The binder covered a broad surface of RecQ from Pteriomorphia: an exposed strand, the partly hydrophobic helix that follows it, a helix rich in lysine and arginine, and a polar helical patch. No experiments were involved, so every structure and binding outcome described here is a computational prediction.

Target sequence: MAAPSIYKQICDKFQISSLTAYQEKAIKAISEGNDVFVGTKTGSGKSMTYESFPVIKPGSTVLVIAPLLTIMSEQSEKLQKLGFKATYIGKNVSENEAIEQGKYDFVFGSPEVLVGDTKWREILKSDVYQKHMALIVVDEAHTVVQWGESYDTEEPFREWFARIGELRSLCPNASMAALTATSGPSQRRKIMKLLCFRAHSEVILDSPDRENIKISSLCIPNKDNLEKCLLG

Starting minibinder, 75 residues: MEYEQKPMDDELKELLKRIAKKLAKRAKRAYFSKDGDLIIIRYDGIIEDINVMILIDIKTGKRFYHVHIIEEKLN

Co-folded model of the target and the binder:
């Protein structure tokens, strides 16, 4: 072979001896353009799923949606120390032009900014982002449900969390990765439906209790066709 | 396509209730979860979790339906 395997290149970049089986499976899924749900425990190295992506596809941008500034600040600093170009939206206005030009490997942001702000929605639709932003990551993905939905007459705590799936339409060429340490089957299904996971997706868990999951996603133009689809 | 998601309206809920009644005749169970998904337990052991969302095409203003189905085979 003319070059070391992609897994060896990742291990060399991150100064580790090997990847876990869970990490290899997640990395393989995103390298093939599939959506991936990673529900392994805290401390299992879930973030390797997306941290490895610029090694897999040099020149690409990874968009990371996270619920808290402290998470964004800590993760972007970690990546900077590894030699990546990483930042979060809101850190410094002077960086906005470089973010728009696609100069970062990792761009972190909140759903309020990336889904709810018209300016940033337009930047995601730009030629630069359409060509180079290949992965959308939802970190702490349980917050999609826990914070983004309302019950009864109450307003949701953070409404844009339930609408992160709209990024699928803004960035149709990008894969989606959802990362959470805490999800049961019901919550996992809710997360995947709200994030509009595609038919070619992978679910990676600590326990292999659900090996035969199939996802179907259809856009149906009217109620008559909807009825035929569901009854057919 | 660029879209905006809308909550399920009463007209869609009533349509899905009628559909669920018809599906219940040919499934082991058909019911709605507390989150509004249509759950079908099939005789072949597959559980279907069906979510229907209303989407608005931002460019045209047309409404359409996004159907997301998660099928699981329980062991």
């Amino acid at each position: 072979m003319a070059a070391p395997s992609i897994y060896k290149q990742i291990c060399d970049k991150f100064q580790i001896s090997s990847l876990t089986a869970y990490q290899e499976k997640a990395i393989k899924a995103i390298s093939e353009g599939n959506d991936v749900f990673v529900g392994t425990k805290t401390g299992s190295g879930k973030s390797m799923t997306y941290e490895s992506f610029p090694v897999i596809k040099p020149g690409s941008t990874v968009l990371v949606i996270a619920p808290l500034l402290t998470i964004m600040s800590e993760q972007s600093e970690k990546l900077q120390k590894l030699g990546f170009k990483a930042t979060y939206i809101g850190k410094n206005v002077s960086e906005n032009e470089a973010i728009e030009q696609g100069k970062y490997d990792f761009v972190f942001g909140s759903p309020e900014v990336l889904v709810g702000d018209t300016k940033w929605r337009e930047i995601l639709k730009s030629d630069v982002y359409q060509k180079h932003m290949a992965l959308i990551v939802v970190d702490e993905a349980h917050t999609v449900v826990q914070w983004g939905e309302s019950y009864d007459t109450e307003e949701p705590f953070r409404e844009w969390f339930a609408r992160i799936g709209e990024l699928r339409s803004l960035c149709p060429n990008a894969s989606m990765a959802a990362l959470t340490a805490t999800s049961g089957p019901s919550q996992r299904r809710k997360i995947m439906k709200l994030l509009c996971f595609r038919a070619h997706s992978e679910v990676i868990l600590d326990s292999p209790d659900r090996e035969n999951i199939k996802i179907s996603s259809l856009c149906i133009p009217n109620k008559d066709n909807l009825e035929k689809c569901l009854l057919g | 396509m660029e879209y905006e998601q809308k909550p399920m309206d009463d007209e869609l809920k009533e349509l899905l209730k009628r559909i669920a009644k018809k599906l219940a005749k040919r499934a082991k169970r058909a019911y709605f979860s507390k989150d509004g998904d249509l759950i079908i337990i099939r005789y072949d052991g597959i559980i279907e979790d069906i979510n229907v969302m209303i989407l608005i095409d931002i460019k045209t203003g047309k409404r359409f339906y996004h159907v997301h189905i998660i099928e699981e085979k329980l062991n």

The binder's fifth strand paired backbone to backbone with the target from Asn212 to Ile220. Its helix lay against target Lys223 to Leu231, its first strand ran past target Arg163 to Ser169, and several of its acidic side chains faced target Arg189, Lys190 and Lys193. Each design was made from the best binder so far, called the baseline, and compared with it. All mutations were in the binder.

## Design 1: Tyr3 to Ile, Gln5 to Arg, Ile19 to Leu

Tyr3 and Gln5 had rested against target Ser169 and Glu166, respectively, hydrogen bonding through their own backbones, while Ile19 touched target Glu227, Leu230 and Leu231. In this variant, predicted recognition of the target was far poorer than in the baseline. No reliable bound structure emerged, and the loss could not be assigned to one mutation.

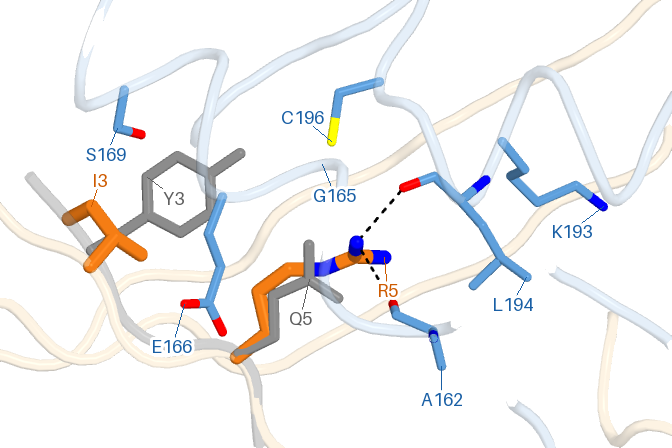
Gln5 to Arg and Tyr3 to Ile, with old side chains in gray, new ones in orange, and target residues including Glu166 and Ser169 in blue. Dashes in these pictures mark polar contacts in a single prediction; the text counts only contacts that most of the models share.

## Design 2: Lys6 to Glu, Ser33 to Lys, Ile58 to Lys

Lys6 and Ser33 had made no lasting contact with the target, and Ile58 only grazed its Arg121. When the binder took on these mutations, its modelled engagement was impaired. Its placement became uncertain, which such sparse original contacts did not explain.

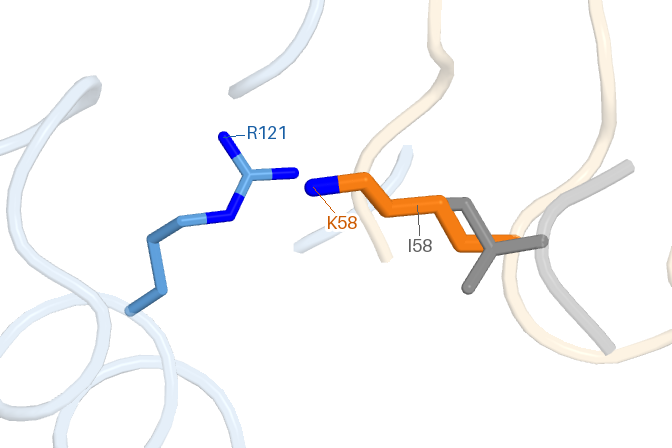
Ile58 to Lys near target Arg121, overlaid on the baseline pose.

## Design 3: Val52 to Phe

Val52, in the fourth strand, had sat against target Leu226. In silico, the variant's affinity declined sharply relative to the baseline, and no dependable pose was found. Both side chains are hydrophobic, so the likely problem was size, with too little room for a ring where valine had fitted.

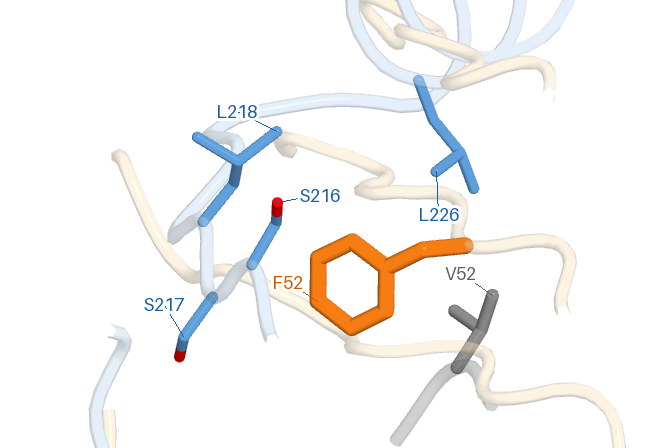
Val52 to Phe near target Leu218 and Leu226, overlaid on the baseline pose.

## Design 4: Glu4 to Arg

Glu4, in the first strand, had formed a salt bridge with target Arg163. After the mutation, the binder showed a gain in predicted affinity and became the new baseline. Arg4 now lay near the like charge of Arg163, and binder Asp35 near that of target Glu149. Both pairings would ordinarily repel, so the contacts did not account for the gain.

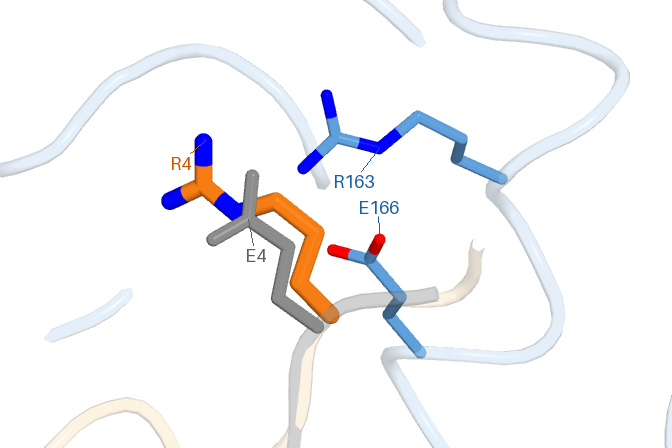
Glu4 to Arg beside target Arg163 and Glu166.

## Design 5: Gln5 to Glu, Asn51 to Tyr, Ile58 to Met

Gln5 had touched target Gly165 and Glu166, Asn51 had leaned on target Lys193, and Ile58 had brushed target Arg121. Here the mutations greatly lowered computed binding, leaving no trustworthy complex. Glu5 may have been repelled by Glu166, or Tyr51 may have been too bulky, but neither was tested alone.

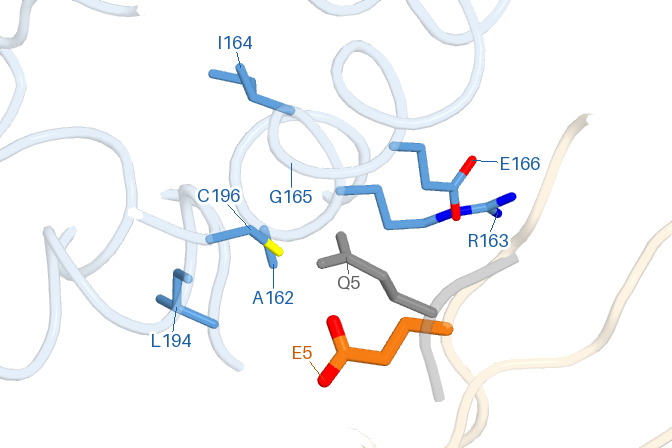
Gln5 to Glu near target Gly165 and Glu166, overlaid on the baseline pose.

## Design 6: Glu71 to Ile

Glu71, in the fifth strand, had paired with the backbone of target Lys214 and packed against that residue. Our model estimated that isoleucine left binding about the same, and the baseline was kept. The packing disappeared but the backbone hydrogen bond survived, suggesting that the main chain mattered most here.

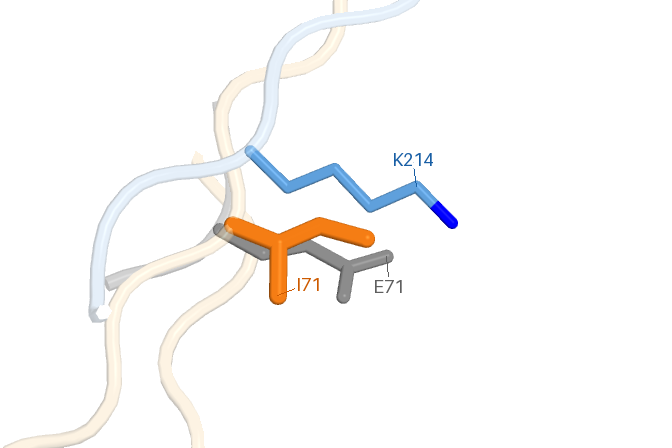
Glu71 to Ile beside target Lys214.

## Design 7: Leu15 to Asn

Leu15, on the helix, had lain against target Lys223. In the asparagine variant, predicted recognition was far poorer than in the baseline. Asn15 scarcely reached Lys223, and binder Asp35 lost its packing against target Lys190. A short polar side chain was probably a poor partner for the hydrocarbon stem of Lys223.

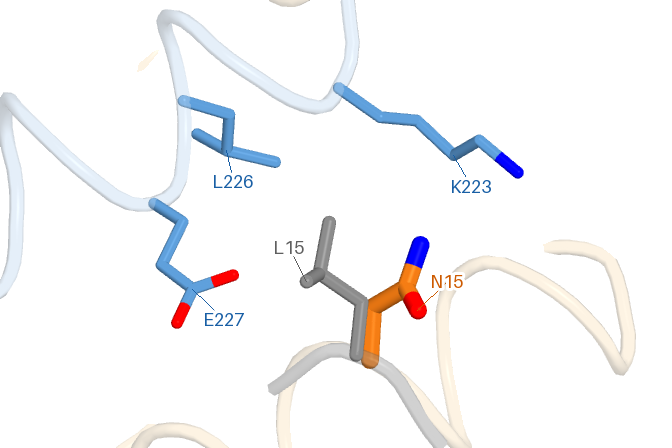
Leu15 to Asn with target Lys223, Leu226 and Glu227.

## Design 8: Gln5 to Ile, Leu15 to Phe, Asn51 to Ser

On the target, Gln5 had contacted Gly165 and Glu166, Leu15 had met Lys223, and Asn51 had met Lys193. When the binder took on all three mutations, its predicted engagement was enhanced, and this became the baseline. Ile5 and Ser51 kept the earlier contacts, while Phe15 also reached target Leu226 and Glu227. Broader coverage of that helix was a plausible cause, although no mutation could be credited individually.

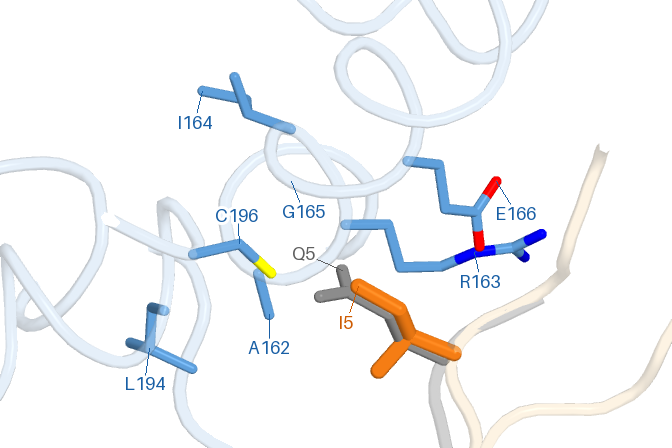
Gln5 to Ile with target Arg163, Gly165 and Glu166.

## Design 9: His66 to Gln

His66, in the fifth strand, had rested on target Cys196 and Ser217. In silico, the variant's affinity was on par with the baseline, and it was not adopted. Gln66 hydrogen bonded to target Ser217 and the backbone of Leu218, apparently an even trade for the lost packing.

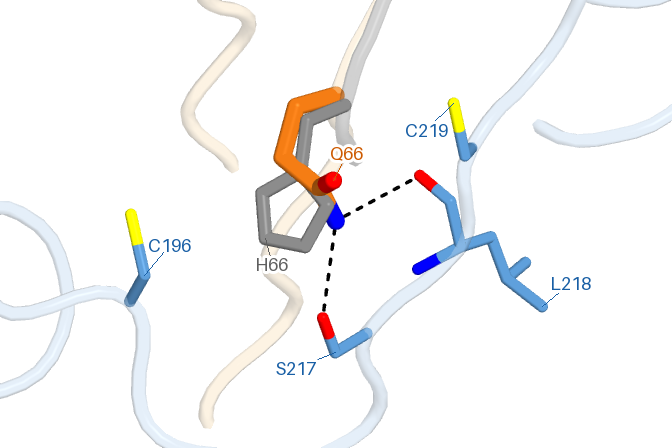
His66 to Gln with target Cys196, Ser217 and Leu218.

## Design 10: Arg4 to Lys, His66 to Phe, His68 to Phe

Arg4 had touched target Arg163, and His66 target Cys196 and Ser217. His68 had nestled among target Lys193, Cys196 and Ile215, hydrogen bonding to the backbone of Phe197. After these mutations, the binder showed a large loss in predicted affinity and could not be placed reliably. Two neighbouring phenylalanines may have crowded the site, though Lys4 could also have contributed.

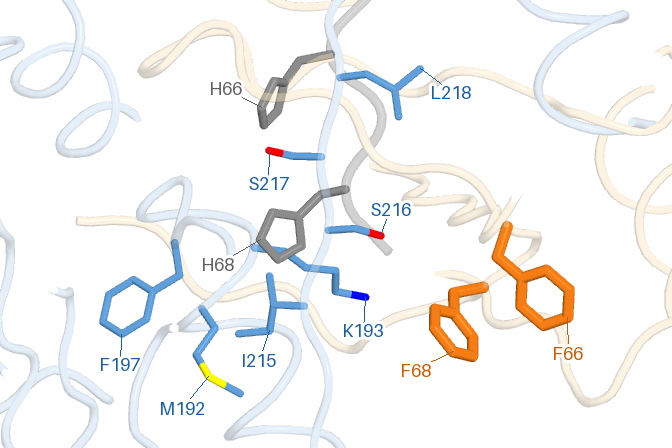
His68 to Phe and His66 to Phe near target Lys193, Phe197 and Ser217, overlaid on the baseline pose.

## Design 11: Glu2 to Gln, Asp35 to Glu, Tyr65 to Phe

Glu2 had formed salt bridges with target Arg121 and Lys125, and Asp35 with target Lys190. Tyr65 had paired with the backbone of target Ile220 and touched Asn222, Lys223 and Leu226. Here the mutations lowered predicted binding steeply, and the binder shifted to a different pose. Gln2 had no steady partner, Glu35 met target Leu68, Leu69 and Thr70, and Phe65 lay against target Ile220, Leu226 and Leu230 without the backbone pairing. Losing charged anchors may have permitted the shift.

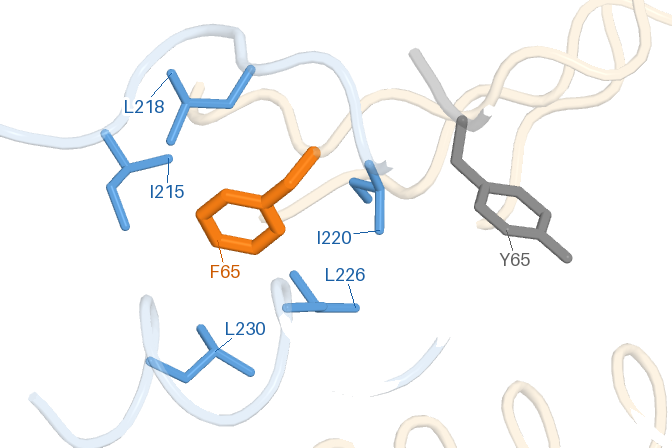
Tyr65 to Phe near target Ile220, Leu226 and Leu230, with the old binder laid onto the new pose.

## Design 12: His68 to Phe

His68 had contacted target Lys193, Cys196, Ile215 and the backbone of Phe197. Our model estimated that this mutation alone hardly changed binding, so histidine stayed. Phe68 packed among target Met192, Lys193, Phe197 and Ile215, perhaps offsetting the lost hydrogen bond. The loss in design 10 therefore seemed to require at least one of the other mutations.

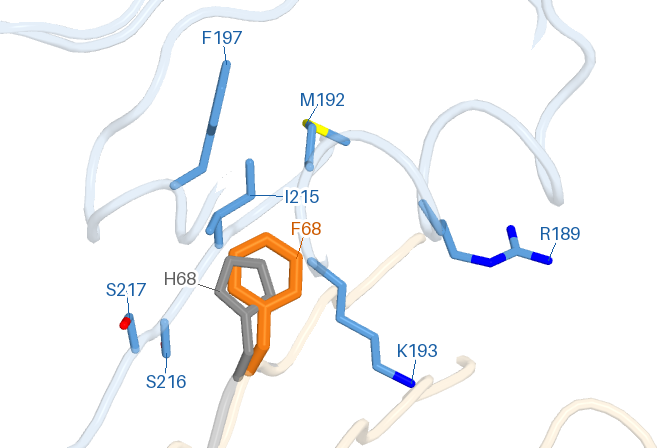
His68 to Phe with target Met192, Lys193, Phe197 and Ile215.

## Design 13: Arg63 to Glu

Arg63, in the fifth strand, had made only glancing contact with target Pro221. In the glutamate variant, predicted recognition was far poorer than in the baseline, with no convincing bound arrangement. So slight a contact did not explain this; the charge reversal might have disturbed the binder itself.

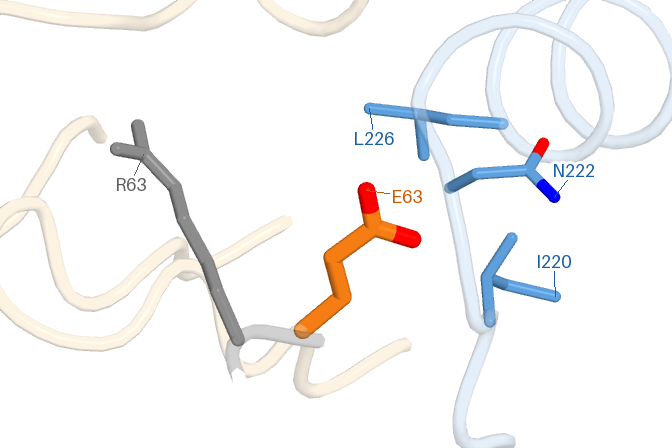
Arg63 to Glu near target Ile220 and Asn222, overlaid on the baseline pose.

## Design 14: Tyr3 to His, Phe64 to Val, Ile70 to Trp

Tyr3 had hydrogen bonded with target Gly165 and Ser169, Phe64 had touched target Pro221, and Ile70 had fitted against target Arg189, Met192 and Lys193. When the binder took on these mutations, its expected engagement was severely impaired and its position was unresolved. Tryptophan may have overfilled the space beside the basic helix, but its effect was not isolated.

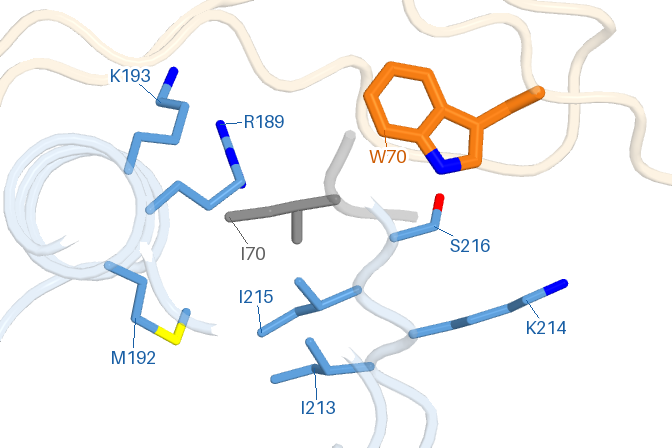
Ile70 to Trp near target Arg189, Met192 and Lys193, overlaid on the baseline pose.

## Design 15: Met53 to Lys

Met53, in the fourth strand, had only skimmed target Lys193 and Cys196. In silico, the variant's affinity improved over the baseline, and Lys53 was carried forward. It hydrogen bonded to the backbone of target Lys193, near the end of the basic helix. Carbonyls at a helix's C-terminal end often lack partners, which may explain why lysine suited an otherwise positive region.

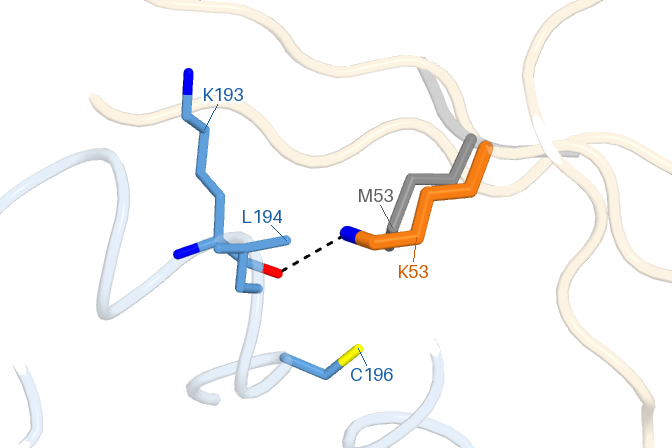
Met53 to Lys with target Lys193, Leu194 and Cys196.

## Design 16: Glu11 to Asp

Glu11, on the helix, had formed a salt bridge with target Lys223. After the mutation, predicted affinity was about level with the baseline, which was retained. The shorter Asp11 hardly reached the lysine, while binder Ile47 and His68 gained packing against target Arg189 and Ile215, respectively. Presumably the bridge contributed little, or these contacts compensated.

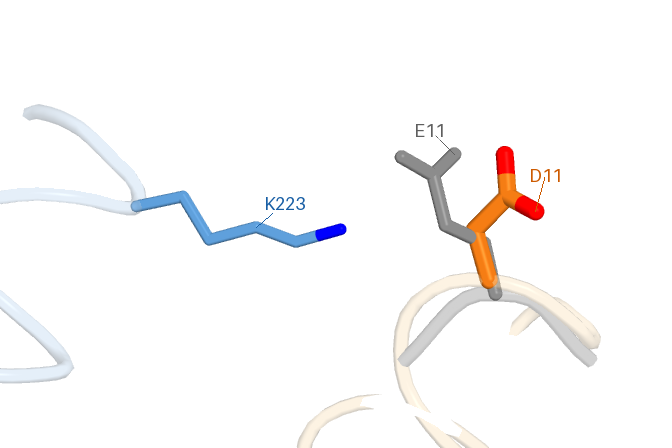
Glu11 to Asp beside target Lys223.

## Design 17: Ile19 to Phe, Val52 to Glu, Tyr65 to Lys

Ile19 had touched target Glu227, Leu230 and Leu231, while Val52 and Tyr65 both met target Leu226. Here the mutations markedly lowered computed binding, and no credible pose remained. Burying charges against Leu226 was a likely penalty, although the larger Phe19 may have shared the blame.

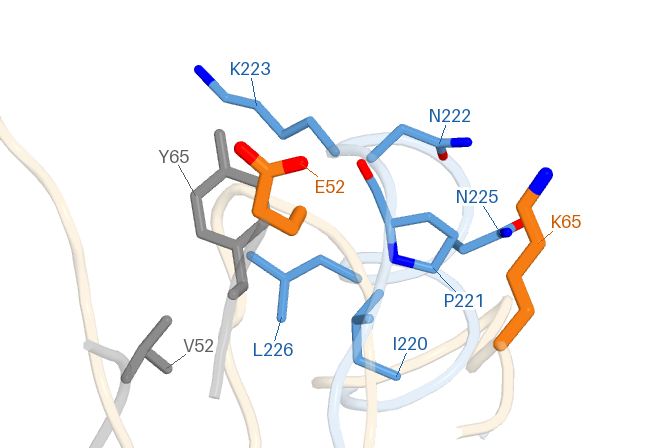
Tyr65 to Lys and Val52 to Glu near target Ile220 and Leu226, overlaid on the baseline pose.

## What the predictions favored

Design 15 was the best overall, with far better predicted binding than the start. It carried Glu4 to Arg, Gln5 to Ile, Leu15 to Phe, Asn51 to Ser and Met53 to Lys.

Final sequence: MEYRIKPMDDELKEFLKRIAKKLAKRAKRAYFSKDGDLIIIRYDGIIEDISVKILIDIKTGKRFYHVHIIEEKLN

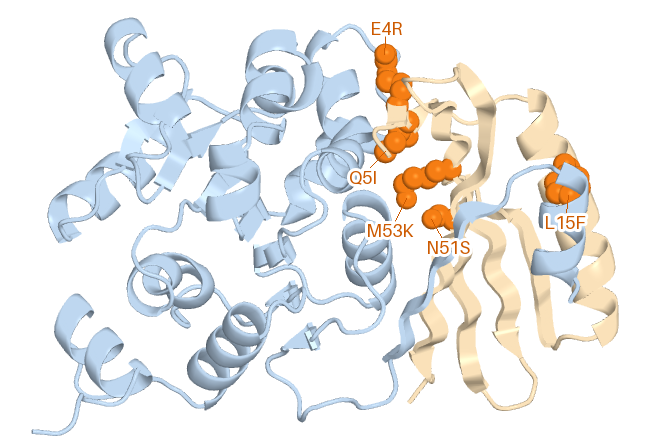
The final complex, with the target pale blue, the binder pale orange, and side chains that differ from the start as orange spheres.

The predictions favored a binder that paired its backbone with the target's exposed strand through positions 65, 67, 69, 71 and 73. Beside that strand, binder Phe15, Ile19, Val52 and Tyr65 supplied hydrophobic cover for target Leu226, Leu230 and Leu231. The basic helix was met by binder Ile70, by acids at 35, 37, 49 and 72, and by Lys53 donating a hydrogen bond to its backbone. At the polar patch, binder Glu2 bridged to target Arg121 and Lys125. Arginine was preferred to glutamate at binder position 4, possibly because it could pair with target Glu166, as it did in the final model.

Binder positions 11, 66, 68 and 71 each tolerated the single substitution tried. The predictions argued against a bulky ring at 52, a small polar residue at 15 and an acid at 63. Less certainly, because those mutations came in groups, they also disfavored charge at 5, 52 or 65 and extra bulk at 70.